# Shaping a minibinder for a Crp/Fnr family regulator

How does a helix hold on to a surface that mixes oil with charge? The site here, on a Crp/Fnr family transcriptional regulator from Burkholderiales, sets leucines, valines and methionines beside glutamines, a glutamate and an arginine. A binder has to cover the nonpolar parts without leaving the polar groups short of partners.

The target sequence: MNNTENHLIERLPKGVQNRFLARCELINLVPSTELSKRGTTLTHAYFPNTGCIALVIDIDIDIDSHASLEVGVVGRESMLGSELLLGVFKTPWRAVVQGAGTCWRIETRALRQAMTDIQALPALLQRHLMVRVHQQQALAAALVRIAH

The starting binder, 72 residues long: SSSDEDEKNKELEKMKKKADSLREKAIELSEELEDAINEGDEDKSSEVLAERFKVVYELIDTIIDLLSKMLQ

The two are predicted to dock like this:
């Protein structure tokens, strides 16, 4: 099938899908590749077709002790970088490829331009942002309980 | 030493107060978001949503730093 495979993109009308994908690059997800670091400016958004991306927070205890917590997984139902739509360019976690696959990648500027140029795109991604809001609140609450 | 432990406890209390403040603000923004959505104010909804993301992310950052400090 010549369609994308990312389920968010697939919800767009077919002609709209093609216009959006023309602004993206198809890449391979290679396990252990770090796509973003905590606190650094996000340069791209990612729409996985297959494979998955783990969201990881690191707790540095001392020079010899470190703990990592996987706090989310981004796969074909989702996207990495939804906060870019709101002008939020930094996250508290790093993003690392966990499962091999393919993925559509788009530069931050191109994504913001696509939101202006492609009418169906904002409504779709705004619904996804609302899911992210609830997930982020649940994460914060869980972390508070662990700190106590 | 006990002086070092006192300084650690003061820093932890600072971080906890910051986290509490951010948590309260996130709750306030959640209520504002719900109100804006119910009123159909799309511009306000987008503005509040962006602010809420920033506050929640700062809260998560603060908690990560708090956990690191507690475990030292």
């Amino acid at each position: 099938m010549n369609n994308t495979e990312n389920h968010l993109i697939e919800r767009l009308p077919k002609g709209v899908q093609n216009r959006f994908l023309a602004r993206c690059e198809l890449i391979n997800l290679v396990p252990s590749t770090e796509l973003s670091k905590r606190g650094t400016t996000l340069t791209h958004a990612y729409f996985p077709n297959t494979g998955c991306i783990a969201l990881v927070i690191d707790i540095d205890i001392d020079i010899d002790s470190h703990a990592s917590l996987e706090v989310g997984v981004v796969g074909r139902e989702s996207m990495l970088g939804s906060e870019l739509l709101l002008g939020v360019f930094k996250t508290p976690w790093r993003a690392v490829v966990q499962g091999a696959g393919t993925c559509w990648r788009i530069e931050t500027r191109a994504l913001r331009q696509a939101m202006t140029d492609i009418q169906a795109l904002p409504a779709l991604l705004q619904r996804h942002l609302m899911v992210r809001v609830h997930q982020q609140q649940a994460l914060a609450a869980a972390l508070v309980r662990i700190a106590h | 030493s006990s002086s070092d432990e006192d300084e650690k406890n003061k820093e932890l209390e600072k971080m906890k107060k910051k986290a509490d403040s951010l948590r309260e603000k996130a709750i306030e923004l959640s209520e504002e978001l719900e109100d804006a959505i119910n009123e159909g104010d799309e511009d306000k909804s987008s503005e509040v949503l962006a602010e809420r993301f920033k506050v929640v992310y700062e809260l998560i950052d603060t908690i990560i730093d708090l956990l690191s400090k507690m475990l030292q």

Every structure here is a computed model, and every outcome is a prediction rather than a measurement. The starting binder meets the target through its second helix, and it serves as the first lead. Each design makes one change to the current lead and is compared with it.

Design 1. Q: What happens on changing the binder's tyrosine 57 to arginine? A: Predicted affinity falls sharply. The tyrosine hydrogen-bonds to the target's Glu83 and Gln136 and rests against Val88, Thr91, Pro92 and Trp93. With arginine, no reliable binding arrangement emerges. A positive charge might seem suited to Glu83, but a flexible chain probably cannot replace a flat ring that packs closely while aiming a hydroxyl at polar partners.

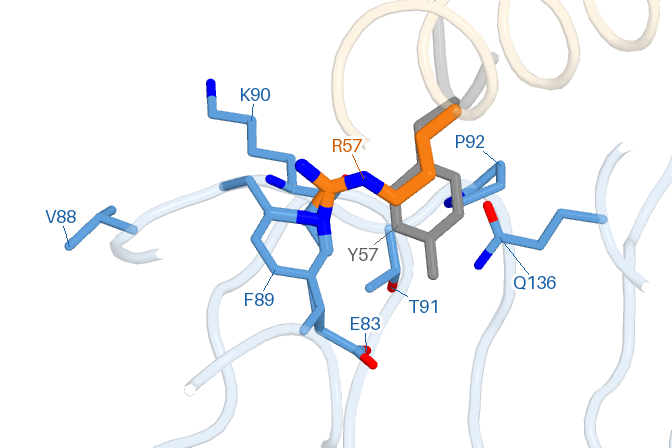
Tyrosine 57 to arginine near the target's Glu83, Pro92 and Gln136, with the old side chain gray, the new one orange and target residues blue. Here and below, any dashes link polar atoms that lie close in one sampled model; some don't hold up in repeat predictions, and the text doesn't count them.

Design 2. Q: How about leucine 67 to isoleucine, late in the second helix? A: Computed binding holds steady. Both isomers touch the target's Ile59, Ile146 and Ala147, so this nonpolar patch seems indifferent to where the side chain branches. The binder's Tyr57 adds a hydrogen bond to the target's Arg132 without evident benefit. Leucine stays.

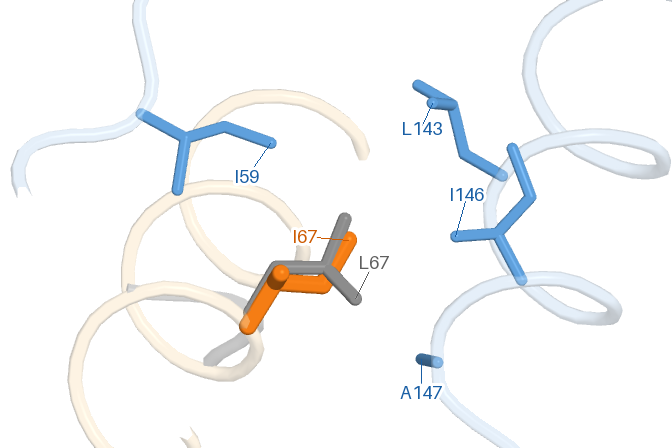
Leucine 67 to isoleucine beside the target's Ile59, Ile146 and Ala147.

Design 3. Q: What comes of lengthening aspartate 65 to glutamate? A: Predicted affinity is about the same. Aspartate forms a salt bridge with the target's Arg38, whereas glutamate only grazes it, and the binder's Asp61 loses a backbone hydrogen bond to that arginine. The bridge from position 65 therefore looks dispensable. The lead is unchanged.

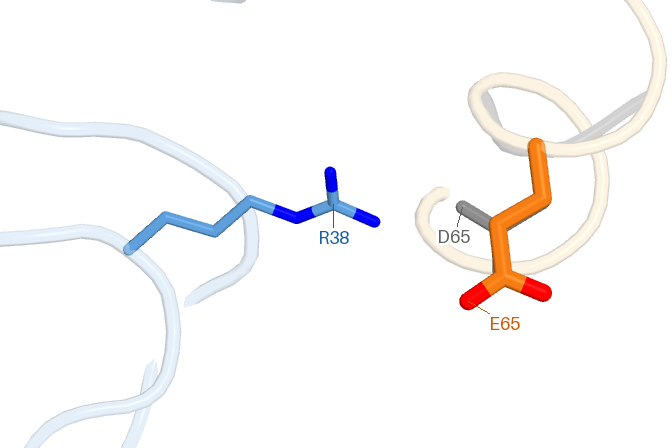
Aspartate 65 to glutamate, shown with the target's Arg38.

Design 4. Q: What does serine 68 to arginine do near the binder's C-terminus? A: It is predicted to destabilize the complex. The small serine hydrogen-bonds to the backbone of the target's Asp60, while the arginine variant has no dependable placement. A backbone contact needs a close approach, which a long, charged side chain may prevent.

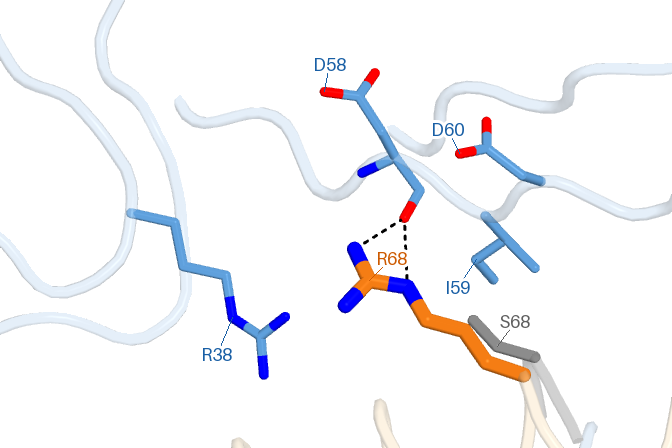
Serine 68 to arginine near the target's Arg38, Asp58, Ile59 and Asp60.

Design 5. Q: And if we change aspartate 61 to isoleucine? A: Computed binding goes down. Aspartate engages the target's Arg38 through a salt bridge and a backbone hydrogen bond, and also touches Pro92. The isoleucine model is too uncertain to read contacts from. Hydrocarbon could suit the proline, but it likely makes a poor neighbor for the arginine's charge.

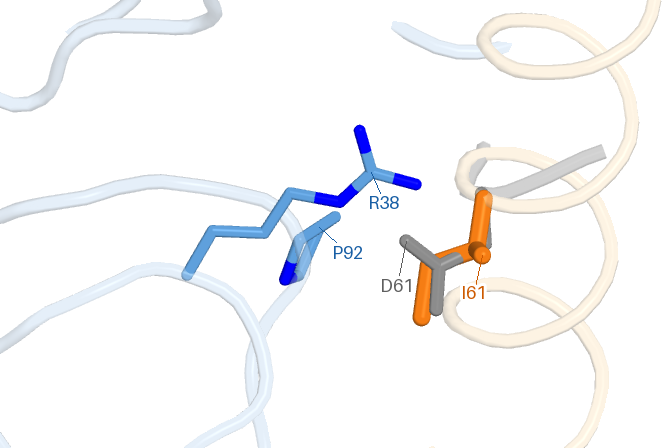
Aspartate 61 to isoleucine beside the target's Arg38 and Pro92.

Design 6. Q: What follows from phenylalanine 53 to glutamine, midway along the second helix? A: Predicted affinity rises greatly, and this becomes the current lead. Phenylalanine lies against the target's Glu83, Leu86, Val133 and Gln136; glutamine touches Glu83 and Val88. The binder shifts, losing the hydrogen bond from its Arg52 to the target's Gln137. Its first helix gains contacts, with Lys16 and Asp20 reaching the target's His148 and Arg23 reaching Ala140. A slimmer, polar side chain plausibly suits this partly polar spot and lets the helices settle differently.

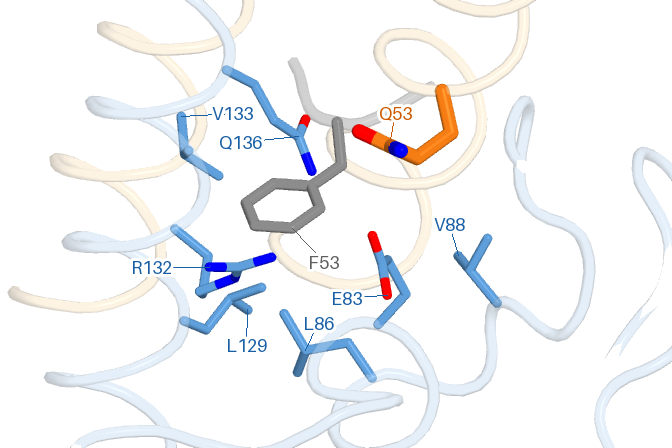
Phenylalanine 53 to glutamine among the target's Glu83, Leu86, Val88, Val133 and Gln136.

Design 7. Q: In the first helix, what is the effect of glutamate 34 to alanine? A: This change is expected to reduce affinity severely. Glutamate leans on the target's Met130, while alanine makes no lasting contact. The binder moves, and its new contacts with the target's His148 and Ala140 disappear. Lost packing may contribute, but the contacts do not fully explain so large a drop.

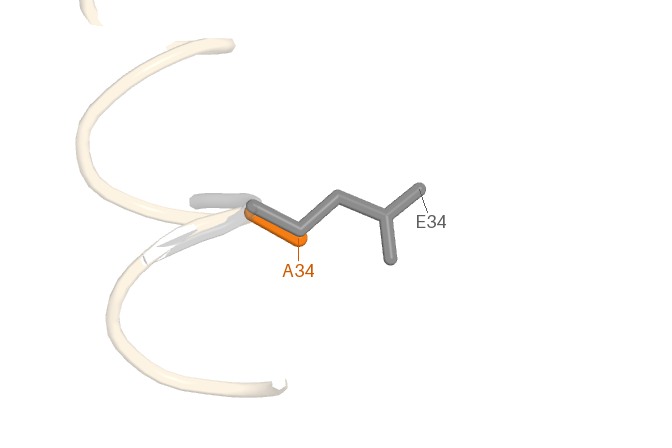
Glutamate 34 to alanine, with the old binder laid onto the new pose and no target residue close enough to draw.

Design 8. Q: How does glutamine 53 to serine fare? A: Computed binding drops steeply. Glutamine reaches the target's Glu83 and Val88, but with serine the binder finds no trustworthy position. Polarity alone is apparently insufficient here, and the side chain probably needs enough length to span the gap.

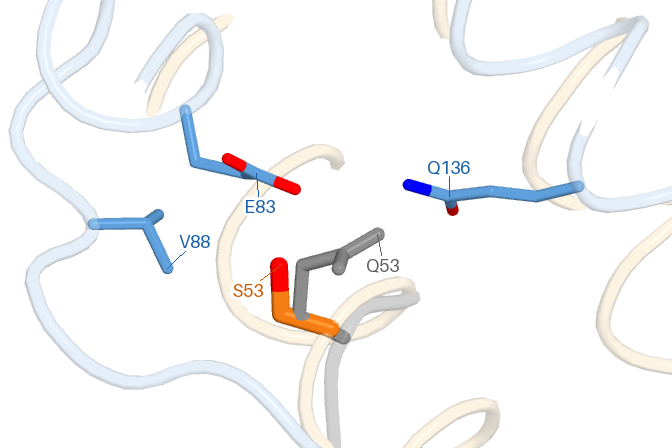
Glutamine 53 to serine, with the variant laid onto the earlier pose near the target's Glu83, Val88 and Gln136.

Design 9. Q: What about isoleucine 60 to glutamine, further along that helix? A: Predicted affinity falls. Isoleucine sits against the target's Pro92 and Trp93. Glutamine instead hydrogen-bonds to Arg38 and the backbone of Pro92, giving up the contact with Trp93. Polar groups must shed water to enter an interface, and these new bonds seem not to repay that cost and the lost nonpolar packing.

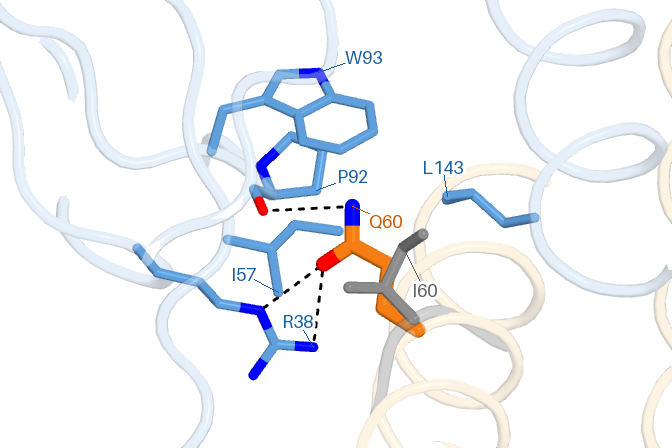
Isoleucine 60 to glutamine near the target's Arg38, Pro92 and Trp93.

Design 10. Q: What results from arginine 52 to methionine? A: The change is predicted to leave the complex about as stable. Arginine touches the target's Val133 and hydrogen-bonds to its backbone and to Gln136; methionine keeps only the packing. As the binder shifts, its Leu49 picks up the target's Met130 and Val133, while the His148 contacts go. The arginine's bonds appear replaceable, though the lead keeps it.

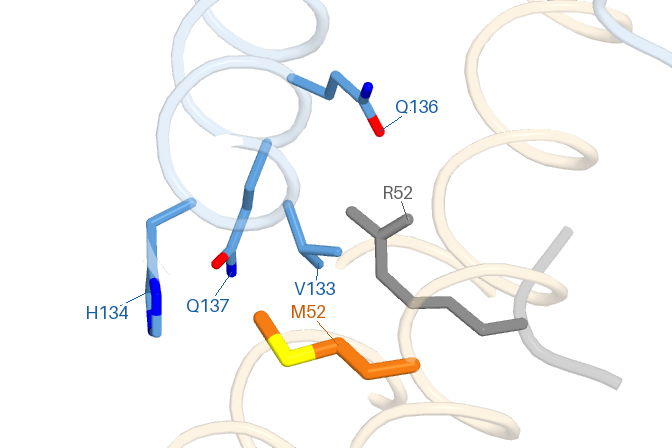
Arginine 52 to methionine beside the target's Val133, Gln136 and Gln137.

Design 11. Q: Back at position 61, what does aspartate 61 to glutamate do? A: It is expected to reduce affinity. Glutamate retains the salt bridge to the target's Arg38 and adds contact with Pro92, yet the binder is displaced. Taken with the isoleucine result, this suggests that both charge and length matter: the extra methylene may hold the helix in a less favorable position.

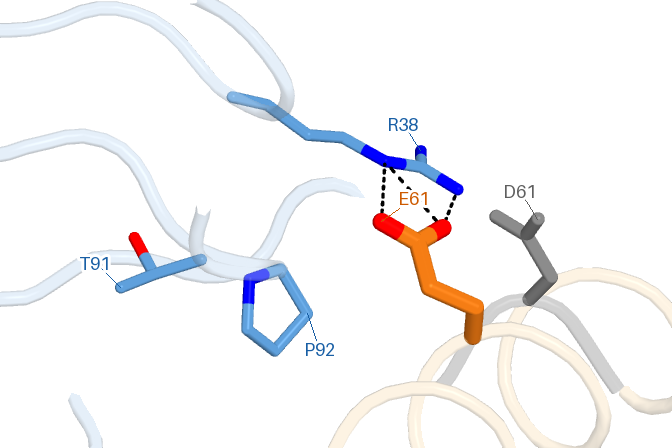
Aspartate 61 to glutamate near the target's Arg38, Thr91 and Pro92.

Design 12. Q: What happens with isoleucine 37 to valine, late in the first helix? A: Computed binding goes down. Both side chains touch the target's Met130, so the contacts offer no clear explanation. Valine is one carbon smaller and may simply cover the methionine less well.

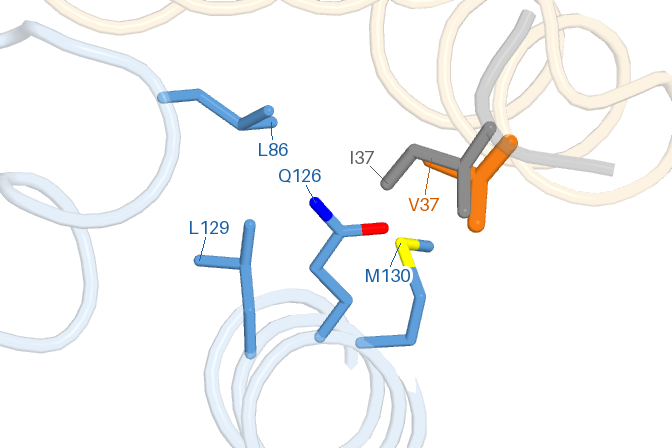
Isoleucine 37 to valine near the target's Gln126, Leu129 and Met130.

Design 13. Q: How does the complex respond to glutamine 53 to tyrosine? A: The change is predicted to destabilize it. Tyrosine keeps the target's Glu83, trades Val88 for Leu86, Leu129 and Val133, and hydrogen-bonds to the backbone of those last two. The binder shifts and lets go of His148. Like phenylalanine, this ring may be too bulky for the helix to seat well, despite its added contacts.

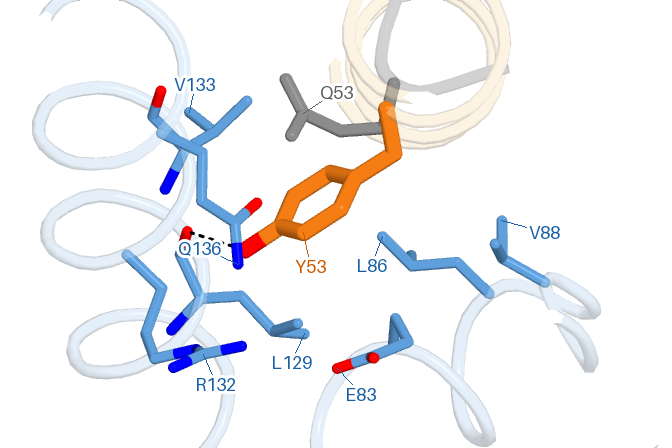
Glutamine 53 to tyrosine near the target's Glu83, Leu86, Leu129 and Val133, with the old binder laid onto the new pose.

Design 14. Q: And arginine 52 to valine? A: Predicted affinity hardly moves, so the lead stands. Valine still touches the target's Val133 but cannot make the arginine's hydrogen bonds. The binder again slides away from His148, while its Ala50 and Gln53 meet the target's Leu86. As with methionine, modest packing seems to be enough at position 52.

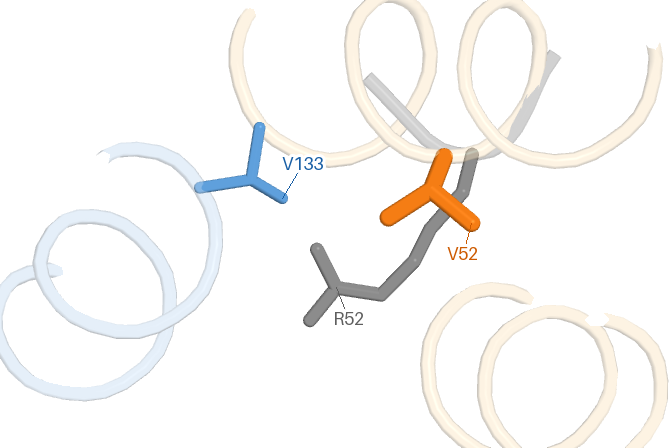
Arginine 52 to valine beside the target's Val133, with the old binder laid onto the new pose.

Design 15. Q: What comes of serine 46 to tryptophan, early in the second helix? A: This is expected to enhance affinity, and it joins Gln53 in the current lead. Serine hydrogen-bonds to the backbone of the target's Leu86. Tryptophan spreads across Leu86, Met115, Pro122, Gln126 and Leu129, and the binder's Leu49 gains Leu129 and Met130 as the pose adjusts. Burying this largely nonpolar pocket probably outweighs the lost hydrogen bond. The His148 contacts vanish here too, so they appear optional.

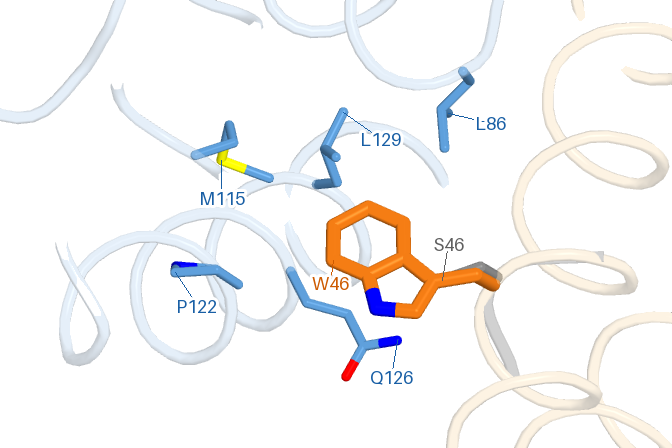
Serine 46 to tryptophan among the target's Leu86, Met115, Pro122, Gln126 and Leu129, with the old binder laid onto the new pose.

Design 16. Q: What is the effect of threonine 62 to glutamate? A: Computed binding is essentially unchanged. Neither residue stays in touch with the target, so the added charge presumably has little to act on. Threonine remains.

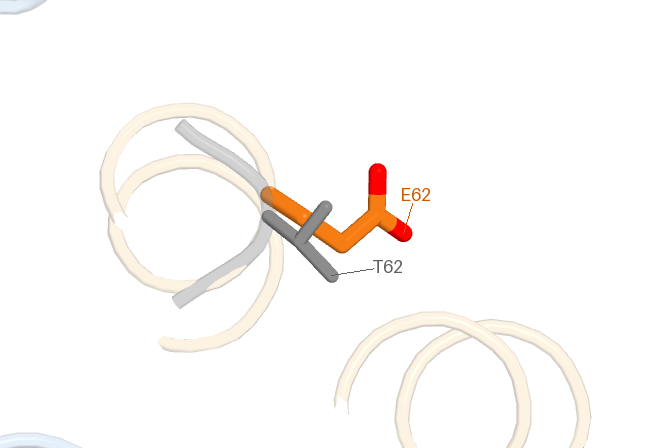
Threonine 62 to glutamate, with no target residue close enough to draw.

Design 17. Q: What about glutamine 53 to leucine? A: Predicted affinity falls. In the current lead, glutamine touches the target's Glu83, Leu86, Val88 and Val133 and hydrogen-bonds to Gln136. Leucine preserves the packing but cannot make that bond, and the binder's Ile60 loses contact with the target's Trp93 and Gln136. Since the two side chains are similar in size, the amide itself seems to matter.

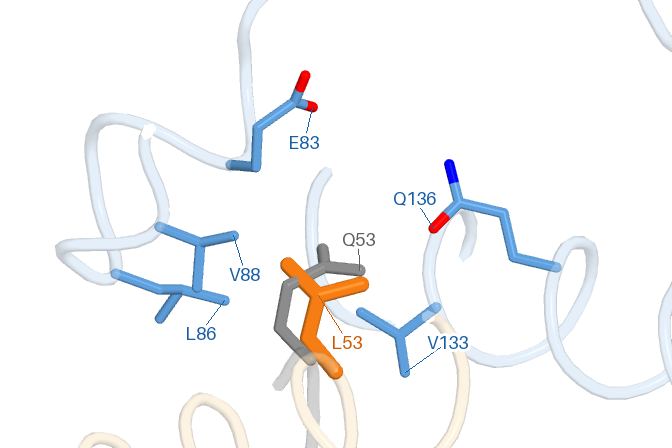
Glutamine 53 to leucine among the target's Glu83, Leu86, Val88, Val133 and Gln136.

Design 18. Q: What does isoleucine 60 to tryptophan do? A: It is predicted to stabilize the complex and becomes the current lead. Isoleucine touches the target's Pro92, Trp93, Gln136 and Ala140. Tryptophan extends the packing to Ile57, Val71, Leu139 and Leu143 and hydrogen-bonds to the backbone of Gln136. The first helix also regains the target's His148. The indole likely fills nonpolar space that isoleucine leaves open, offering a hydrogen bond without sacrificing packing as glutamine does.

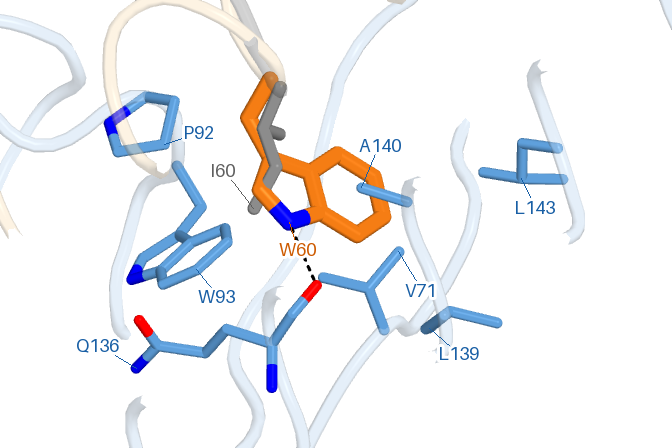
Isoleucine 60 to tryptophan among the target's Val71, Pro92, Trp93, Gln136, Leu139 and Leu143.

The best design overall carries phenylalanine 53 to glutamine, serine 46 to tryptophan and isoleucine 60 to tryptophan. Its predicted affinity is far above that of the starting binder, and its interface is modeled with confidence.

The final sequence: SSSDEDEKNKELEKMKKKADSLREKAIELSEELEDAINEGDEDKSWEVLAERQKVVYELWDTIIDLLSKMLQ

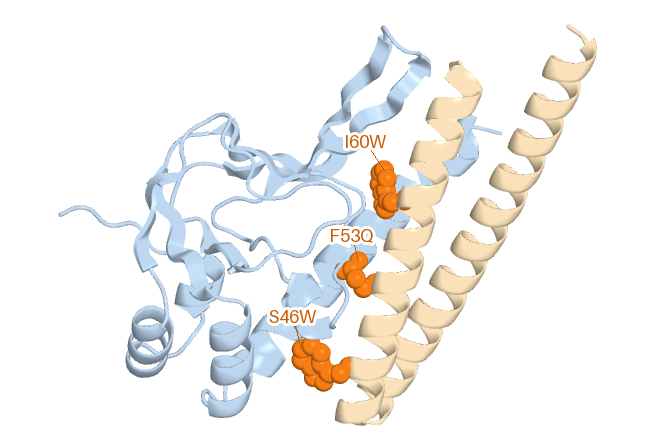
The whole final complex, with the target pale blue, the binder pale orange and side chains that differ from the start as orange spheres.

So what does this target want from a binder? The predictions favor large aromatic side chains in two mostly nonpolar pockets: the binder's Trp46 by the target's Leu86, Met115 and Leu129, and its Trp60 by the target's Pro92, Trp93 and Leu143. Between them, they favor Tyr57 against the target's Glu83 and the loop around Pro92, and a medium-length amide, Gln53, near the target's Gln136.

Around that core, the models prefer the binder's short, acidic Asp61 facing the target's Arg38, and its small Ser68 by the backbone of the target's Asp60. On the first helix, they favor keeping Ile37 against the target's Met130, and keeping Glu34 for less clear reasons. Binder positions 52, 62, 65 and 67 tolerate the changes tried.

The predictions argue against arginine at 57 or 68, glutamine at 60, isoleucine or glutamate at 61, and trimming 34 or 37. At 53, they disfavor aromatic rings, leucine and serine. In these models, bulk pays off where a nonpolar pocket has room for it, while extra contacts alone do not ensure a gain.